Q: My starting design is an 84-residue minibinder against a DUF2513 domain-containing protein from Lachnospiraceae.

Target: MKLNPECIRDILFEIESETSFGISFEYEPTRGKVAERLQKYEPEEVFYHIKQCELNGYLYNVSWYMDPSCMVTDLMPKAHSFLSDIREDTNWSKTKEISKKVGSASLNALTEIATGVISSLIQKQLGLQ

Starting design: QSAAELRAEFEAKLEEFSAIFAELAKKKGEDSAQQPDDDDGRDSRYRRYKVDLSDDDFMKVYFEAVKELWKLRKEIEEAEDEDQ

In silico complex, binder last:
């Protein structure tokens, strides 16, 4: 399945909003328990992108179940940094635009691009460009 | 097709995928069968079977199962909604 940056962003923001000490994120499409932010995606797409986030070290303690469903205990620091970089809509739009132009299909590349967008903005604000 | 028939088809498909996972585990030299997750916060009637997706072969089978089981779940929900 082709990587969908919007799906990744929506998954990570939803996990951020639902997780705290003692409270995990649950994705249970078979029981109709799907956060509004994720309802626009088919479950196969959501499961694929959760797995991609897990494989790339963005998620802490993911459990996969046969009913099918999954549970995520928390975000890793790498994910928090990424969300911080793209939280402003203009930064996210620039990140996606650059990702398309360079033809990147990896989550790690998307993260590096987001970091670069923030670095460029900081340099501009400080008058170093 | 009735909701009861669709639920039976779902359970049969789930057993089919569980058997595939068990056979794959034997080929990998693992003795662990799929086990209910006692730590998922559910009582024993609603326990979910945990799957290890760290292996590519397990991951491929799991995503095929997601596709097929989810299709059946949608059909079951539609059949049950028509009975209300």
């Amino acid at each position: 399945m082709k990587l969908n940056p919007e799906c990744i962003r929506d998954i990570l923001f939803e996990i951020e909003s639902e997780t705290s000490f003692g409270i995990s994120f649950e994705y249970e499409p078979t029981r109709g328990k799907v956060a509004e932010r994720l309802q626009k995606y088919e479950p196969e797409e959501v499961f694929y992108h959760i797995k991609q986030c897990e494989l790339n070290g963005y998620l802490y303690n993911v459990s996969w179940y046969m009913d099918p469903s999954c549970m995520v205990t928390d975000l890793m620091p790498k994910a928090h940094s990424f969300l911080s970089d793209i939280r402003e809509d203009t930064n996210w739009s620039k990140t996606k635009e650059i990702s398309k132009k360079v033809g990147s299909a990896s989550l790690n590349a998307l993260t590096e691009i987001a970091t670069g967008v923030i670095s460029s903005l900081i340099q501009k604000q400080l008058g170093l460009q | 097709q009735s909701a009861a028939e669709l639920r039976a088809e779902f359970e049969a498909k789930l057993e089919e995928f569980s058997a595939i996972f068990a056979e794959l585990a034997k080929k990998k030299g693992e003795d662990s069968a799929q086990q209910p997750d006692d730590d998922d916060g559910r009582d024993s009637r609603y326990r979910r079977y945990k799957v290890d997706l760290s292996d590519d072969d397990f991951m491929k089978v799991y995503f095929e199962a997601v596709k097929e089981l989810w299709k059946l779940r949608k059909e079951i929900e539609e059949a049950e909604d028509e009975d209300q």

How does it sit?

A: The binder's third helix lays Tyr62, Phe63 and Val66 across a patch that includes target Phe47, Trp64 and Pro68. Binder Tyr49 and Val51 pair backbone to backbone with target Met66 and Trp64, and the first helix also touches that methionine. All structures and outcomes here are model predictions, so experiments might show something different.

Q: How does Asp40Met in the binder alter the interaction?

A: The predicted interaction is essentially unaltered. The loop aspartate only grazes target Tyr65, and methionine finds no lasting partner. The parent sequence, meaning the best design so far, stays.

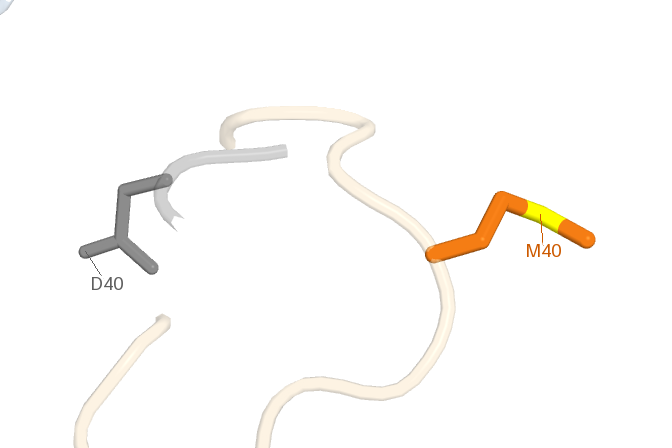
Asp40Met, with the old side chain gray and the new orange; target residues, blue in close-ups, are too distant to appear. Throughout, dashed lines are the polar contacts of just the one model drawn; the text follows the consensus of the predictions, so the two can differ.

Q: Would the Leu53Lys mutant be a stronger or weaker candidate?

A: Weaker, the predictions suggest. This loop leucine rests against target Trp64 while its backbone hydrogen-bonds to target Lys51. The mutant cannot be placed reliably, perhaps because that nonpolar fit is lost.

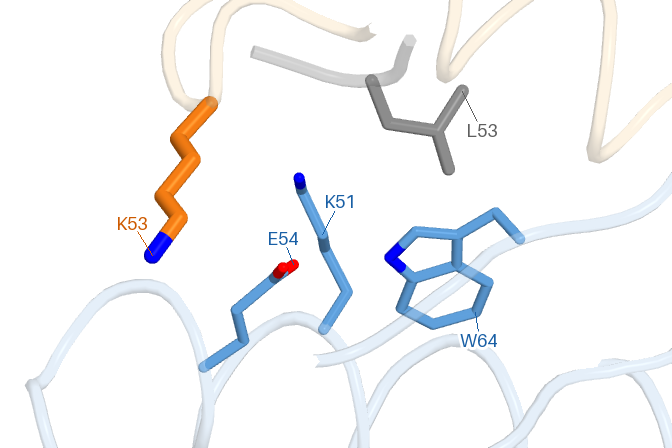
Leu53Lys overlaid on the parent's pose, near target Lys51, Glu54 and Trp64.

Q: Briefly, how does Tyr62Thr change binding?

A: It erodes predicted binding. The tyrosine contacts target Trp64, Tyr65 and Pro68 and hydrogen-bonds to the backbone of target Tyr65 and Ser69. Threonine is probably too short to fill that space, and the pose becomes uncertain.

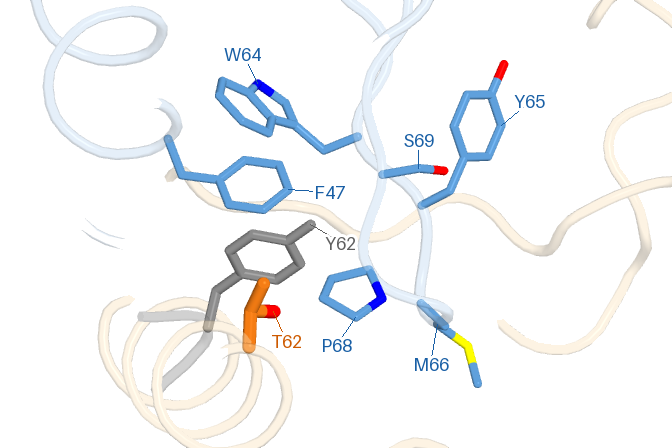
Tyr62Thr among target Phe47, Trp64, Tyr65 and Pro68.

Q: Would Arg48Ser, Tyr62His and Glu77Asp together mature affinity?

A: No, computed affinity falls. In the second helix, Ser48 touches target Met66 and Asp67 but lacks arginine's salt bridge to target Glu26 and hydrogen bond to target Ser69. Binder His62 keeps target Pro68 but loses Trp64, while position 77 stays unengaged. No single mutation can be blamed.

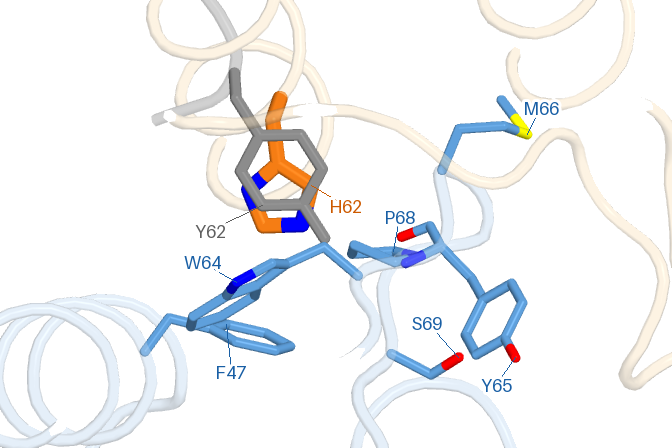
Tyr62His among target Phe47, Trp64, Tyr65 and Pro68.

Q: Can I order Asp37Glu, Leu53Arg and Phe63Leu together without losing binding?

A: No, binding is expected to drop. In the parent sequence, loop Asp37 hydrogen-bonds to target Tyr65, Leu53 meets target Trp64, and Phe63 lies against target Phe47, Tyr48 and Lys51. The mutant has no dependable pose to show which contacts fail.

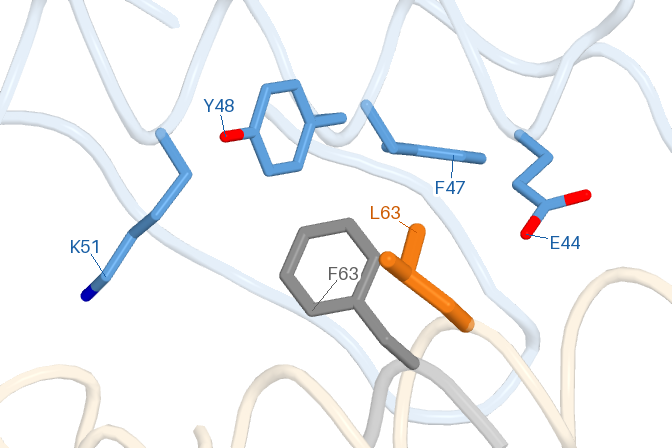
Phe63Leu beside target Glu44, Phe47, Tyr48 and Lys51.

Q: Is Glu77Gln likely to strengthen binding?

A: No, it is predicted to be neutral. Neither side chain engages the target steadily from this spot late in the third helix.

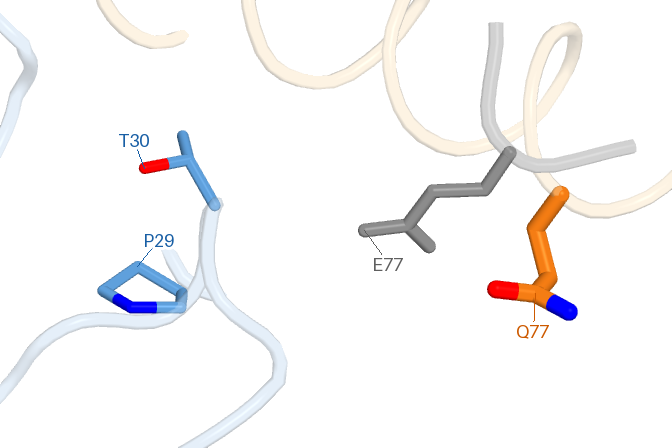
Glu77Gln with target Pro29 and Thr30.

Q: What does Leu53Arg alone do to the interaction?

A: The modelled interaction is diminished, with no trustworthy pose. Replacing the leucine against target Trp64 with arginine is thus harmful by itself, though that does not clear its earlier companion mutations.

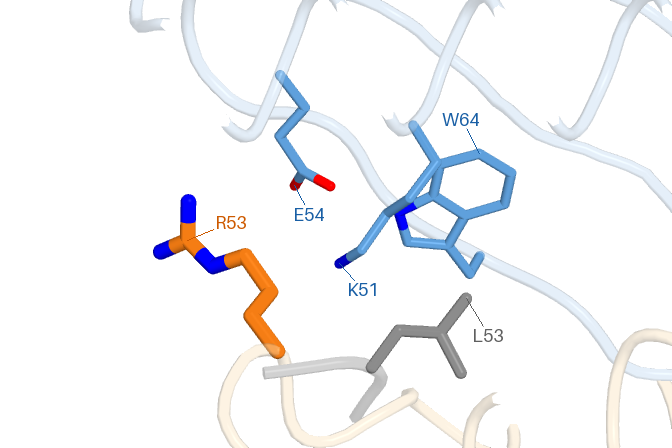
Leu53Arg overlaid on the parent's pose, near target Lys51, Glu54 and Trp64.

Q: Is Leu53Tyr a stronger or weaker candidate?

A: Weaker in the predictions, and again not reliably placed. Tyrosine is uncharged, so positive charge cannot be the whole problem; its rigid ring may fit target Trp64 less well than leucine does.

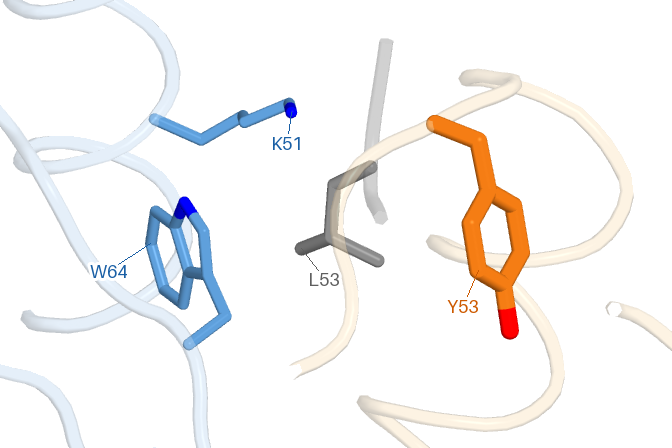
Leu53Tyr beside target Lys51 and Trp64.

Q: How does Leu53Ser change binding?

A: It erodes computed binding and leaves the pose unresolved. Small polar, aromatic and charged replacements all fare worse, suggesting that both leucine's shape and its hydrophobicity suit target Trp64.

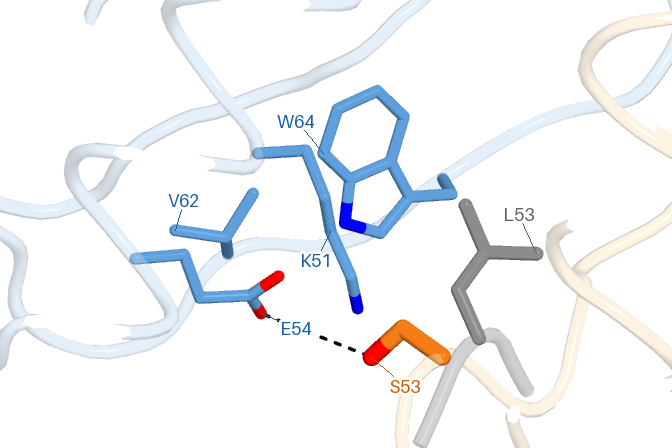
Leu53Ser with target Lys51, Glu54, Val62 and Trp64.

Q: Would Phe21Tyr count as affinity-maturing?

A: Yes, predicted affinity rises, and this mutant becomes the parent sequence. Either ring reaches target Met66 from the first helix. Binder Val66 gains target Pro43 and binder Leu14 loses target Met66, but the contacts do not clearly explain the hydroxyl's benefit.

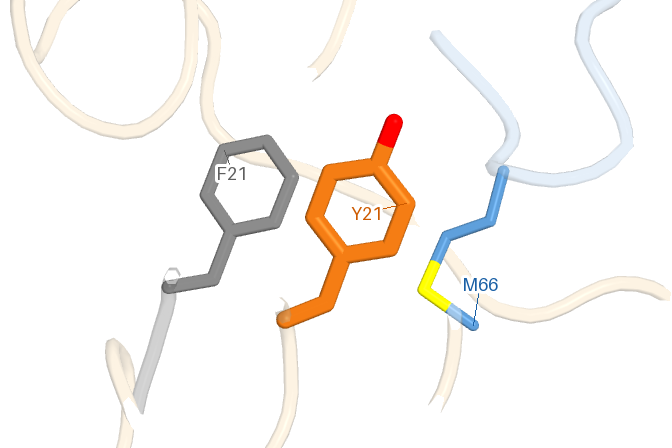
Phe21Tyr beside target Met66.

Q: Can I order Tyr21Trp, Tyr49Phe and Ser54Ala together without worry?

A: No, modelled binding drops. Both aromatic positions still touch target Met66, the backbone bond from binder position 49 survives, and loop position 54 still just brushes target Lys51. The contacts leave the loss unexplained.

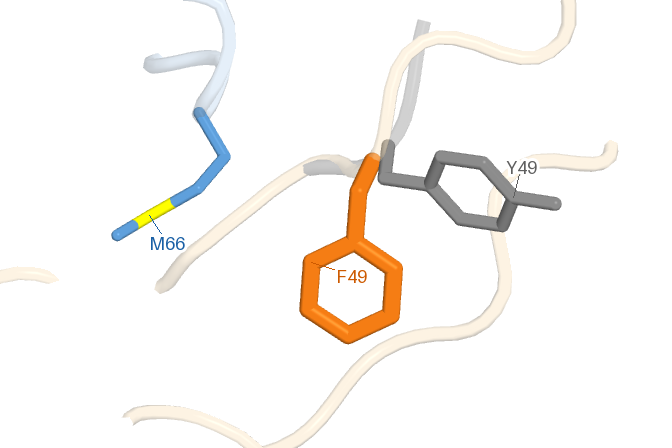
Tyr49Phe beside target Met66.

Q: Is Tyr62Phe likely to strengthen binding?

A: Yes, that is the prediction, and it joins the parent sequence. The ring keeps target Phe47, Trp64 and Pro68 while giving up its hydrogen bonds and target Tyr65 contact. Binder Val51 gains packing against target Trp64 and Tyr65. Given the threonine and histidine mutants, a large nonpolar ring seems to be what matters; the hydroxyl's bonds may not repay the cost of burying it.

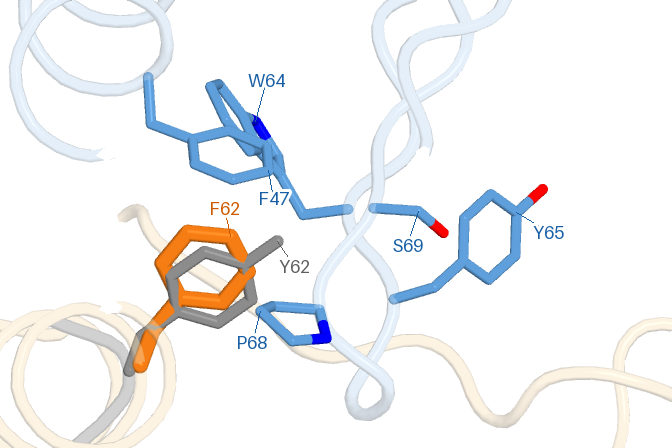
Tyr62Phe among target Phe47, Trp64, Tyr65, Pro68 and Ser69.

Q: How does Asp40Asn alter the interaction?

A: It leaves the computed interaction about the same. As with methionine, only a glancing contact with target Tyr65 disappears.

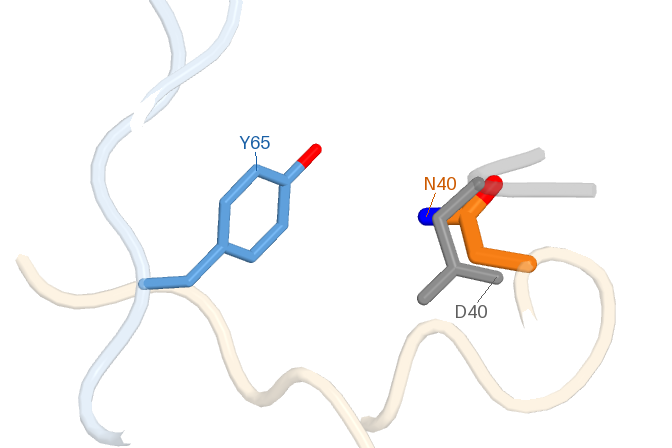
Asp40Asn with target Tyr65.

Q: Would Phe17Met, Arg48Lys and Arg73Phe together make a stronger or weaker candidate?

A: Stronger, by prediction, and all three enter the parent sequence. Met17, in the first helix, newly grazes target Met66, and Phe73, in the third, keeps arginine's contact with target Thr30. Lys48 loses the old contacts, including the salt bridge to target Glu26. Binder Arg42 trades a salt bridge for packing against target Tyr65 and Met71, while binder Asp37 releases that tyrosine. The gain cannot be assigned to one mutation.

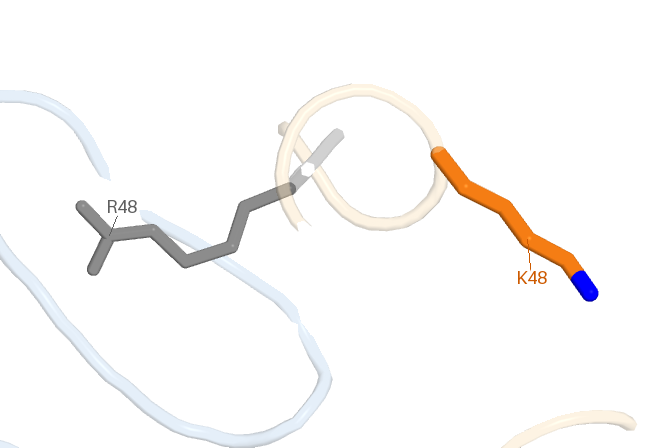
Arg48Lys, with no target residue near enough to draw.

Q: What does Arg47Tyr do?

A: It leaves predicted binding as is. Neither residue makes lasting target contact from this second-helix position.

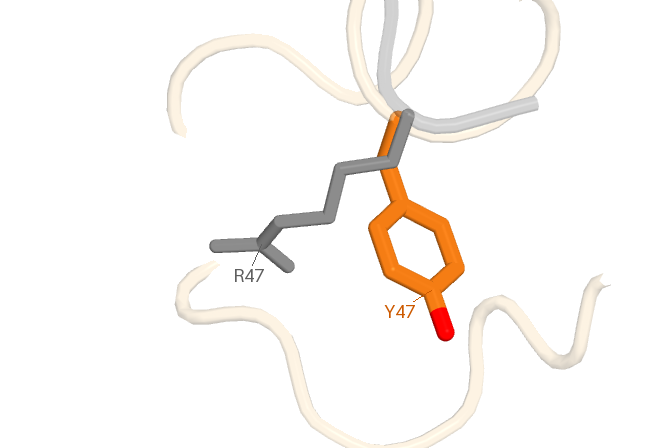
Arg47Tyr, with no target residue near enough to draw.

Q: Would Lys50Asp, Leu69Asp and Lys74Arg together mature affinity?

A: No, predicted affinity falls sharply, and no credible pose remains. Originally, binder Lys50 leans on target Tyr65, binder Leu69 covers target Pro68, and binder Lys74 skims target Glu42. New carboxylates may suit those ring surfaces poorly, but the mutations are not separated.

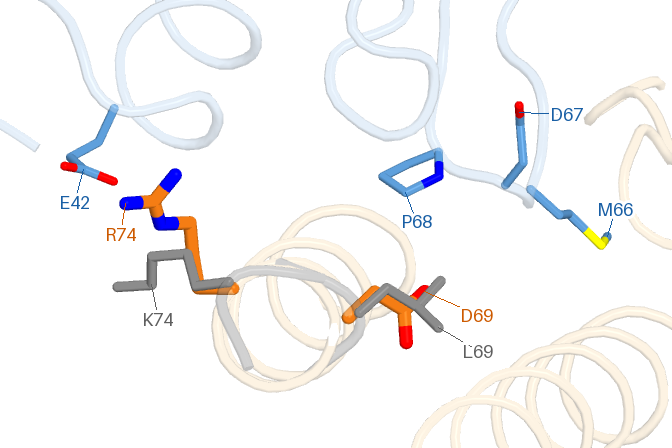
Leu69Asp and Lys74Arg with target Glu42, Met66, Asp67 and Pro68.

Q: Can I order Ala65Gly without losing binding?

A: No, binding is expected to drop. Alanine's methyl touches target Met66; glycine loses that contact and may loosen the third helix. Elsewhere, binder Arg42 leaves target Tyr65 and Met71, and a new salt bridge from binder Lys48 to target Glu28 apparently does not compensate.

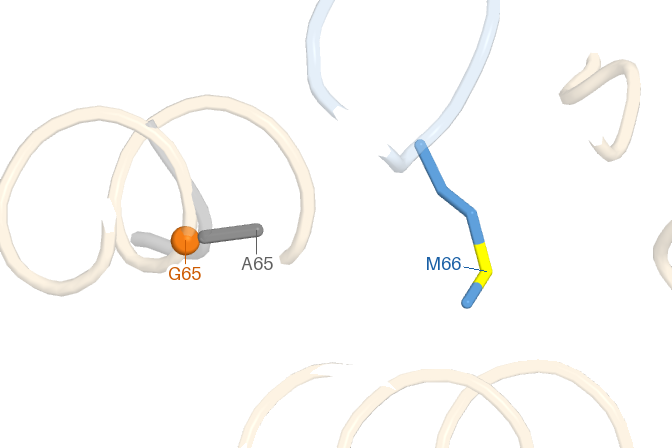
Ala65Gly beside target Met66.

Q: Is Val51Ile likely to strengthen binding?

A: No, it is modelled as neutral. Isoleucine, also branched and nonpolar, preserves the loop's backbone bond to target Trp64 and its packing along target Trp64, Tyr65 and Met66.

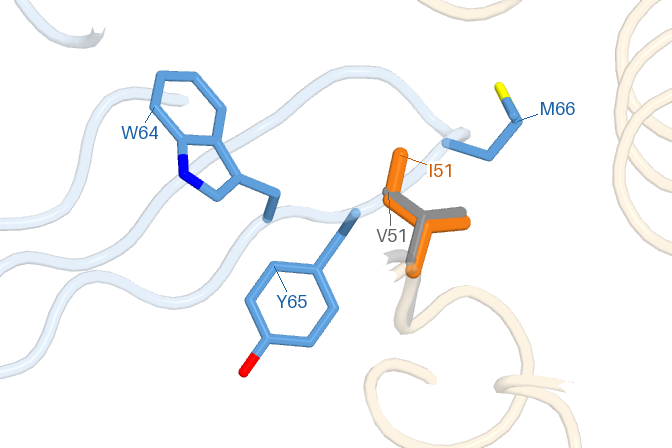
Val51Ile beside target Trp64, Tyr65 and Met66.

Q: How does Trp70Tyr alter the interaction?

A: The predicted interaction hardly changes. This smaller third-helix ring keeps target Pro43 and loses Pro29, suggesting that the latter contact is dispensable.

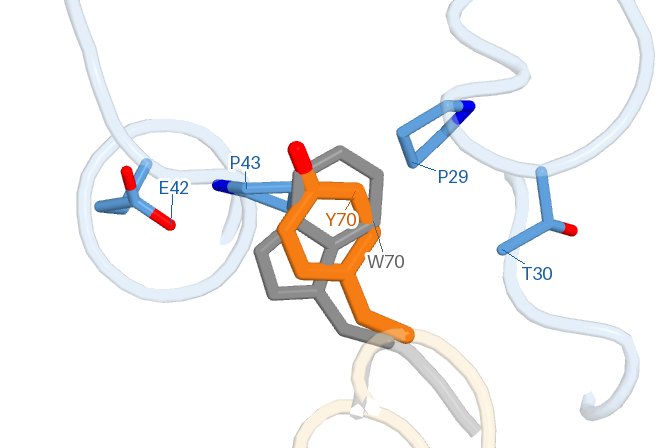
Trp70Tyr with target Pro29, Thr30, Glu42 and Pro43.

Q: Which design is best overall?

A: The one carrying Phe17Met, Phe21Tyr, Arg48Lys, Tyr62Phe and Arg73Phe. Its predicted binding is far better than the starting design's, with a confidently modelled interface.

Final design: QSAAELRAEFEAKLEEMSAIYAELAKKKGEDSAQQPDDDDGRDSRYRKYKVDLSDDDFMKVFFEAVKELWKLFKEIEEAEDEDQ

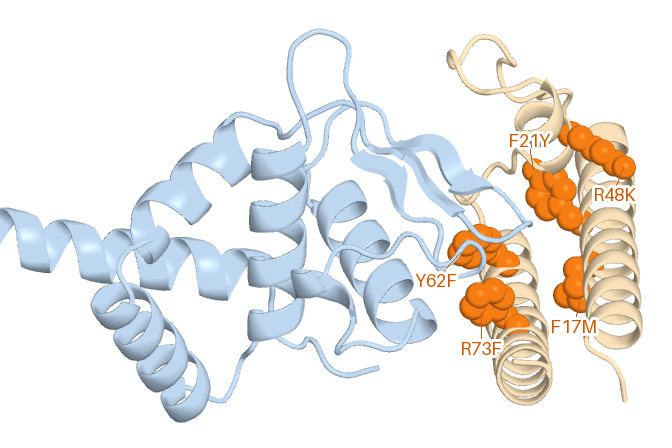
The final complex, with the target pale blue, the binder pale orange and the mutated side chains as orange spheres.

Q: What does this target want from a binder?

A: The predictions favor nonpolar packing around target Phe47, Trp64, Met66 and Pro68, alongside backbone pairing from binder positions 49 and 51. On the binder, they prefer leucine at 53, phenylalanine at 62, tyrosine at 21 and alanine over glycine at 65. Position 51 accepts valine or isoleucine, and 70 tryptophan or tyrosine. Binder Phe63, Val66 and Leu69 complete the hydrophobic face, though none is varied alone, and Met17, Lys48 and Phe73 are supported only as a set.

They disfavor charged, small polar or bulky replacements for binder Leu53, a small residue at 62, and especially the combination placing aspartates at 50 and 69 with arginine at 74. The single mutations at binder positions 40, 47 and 77 make little predicted difference.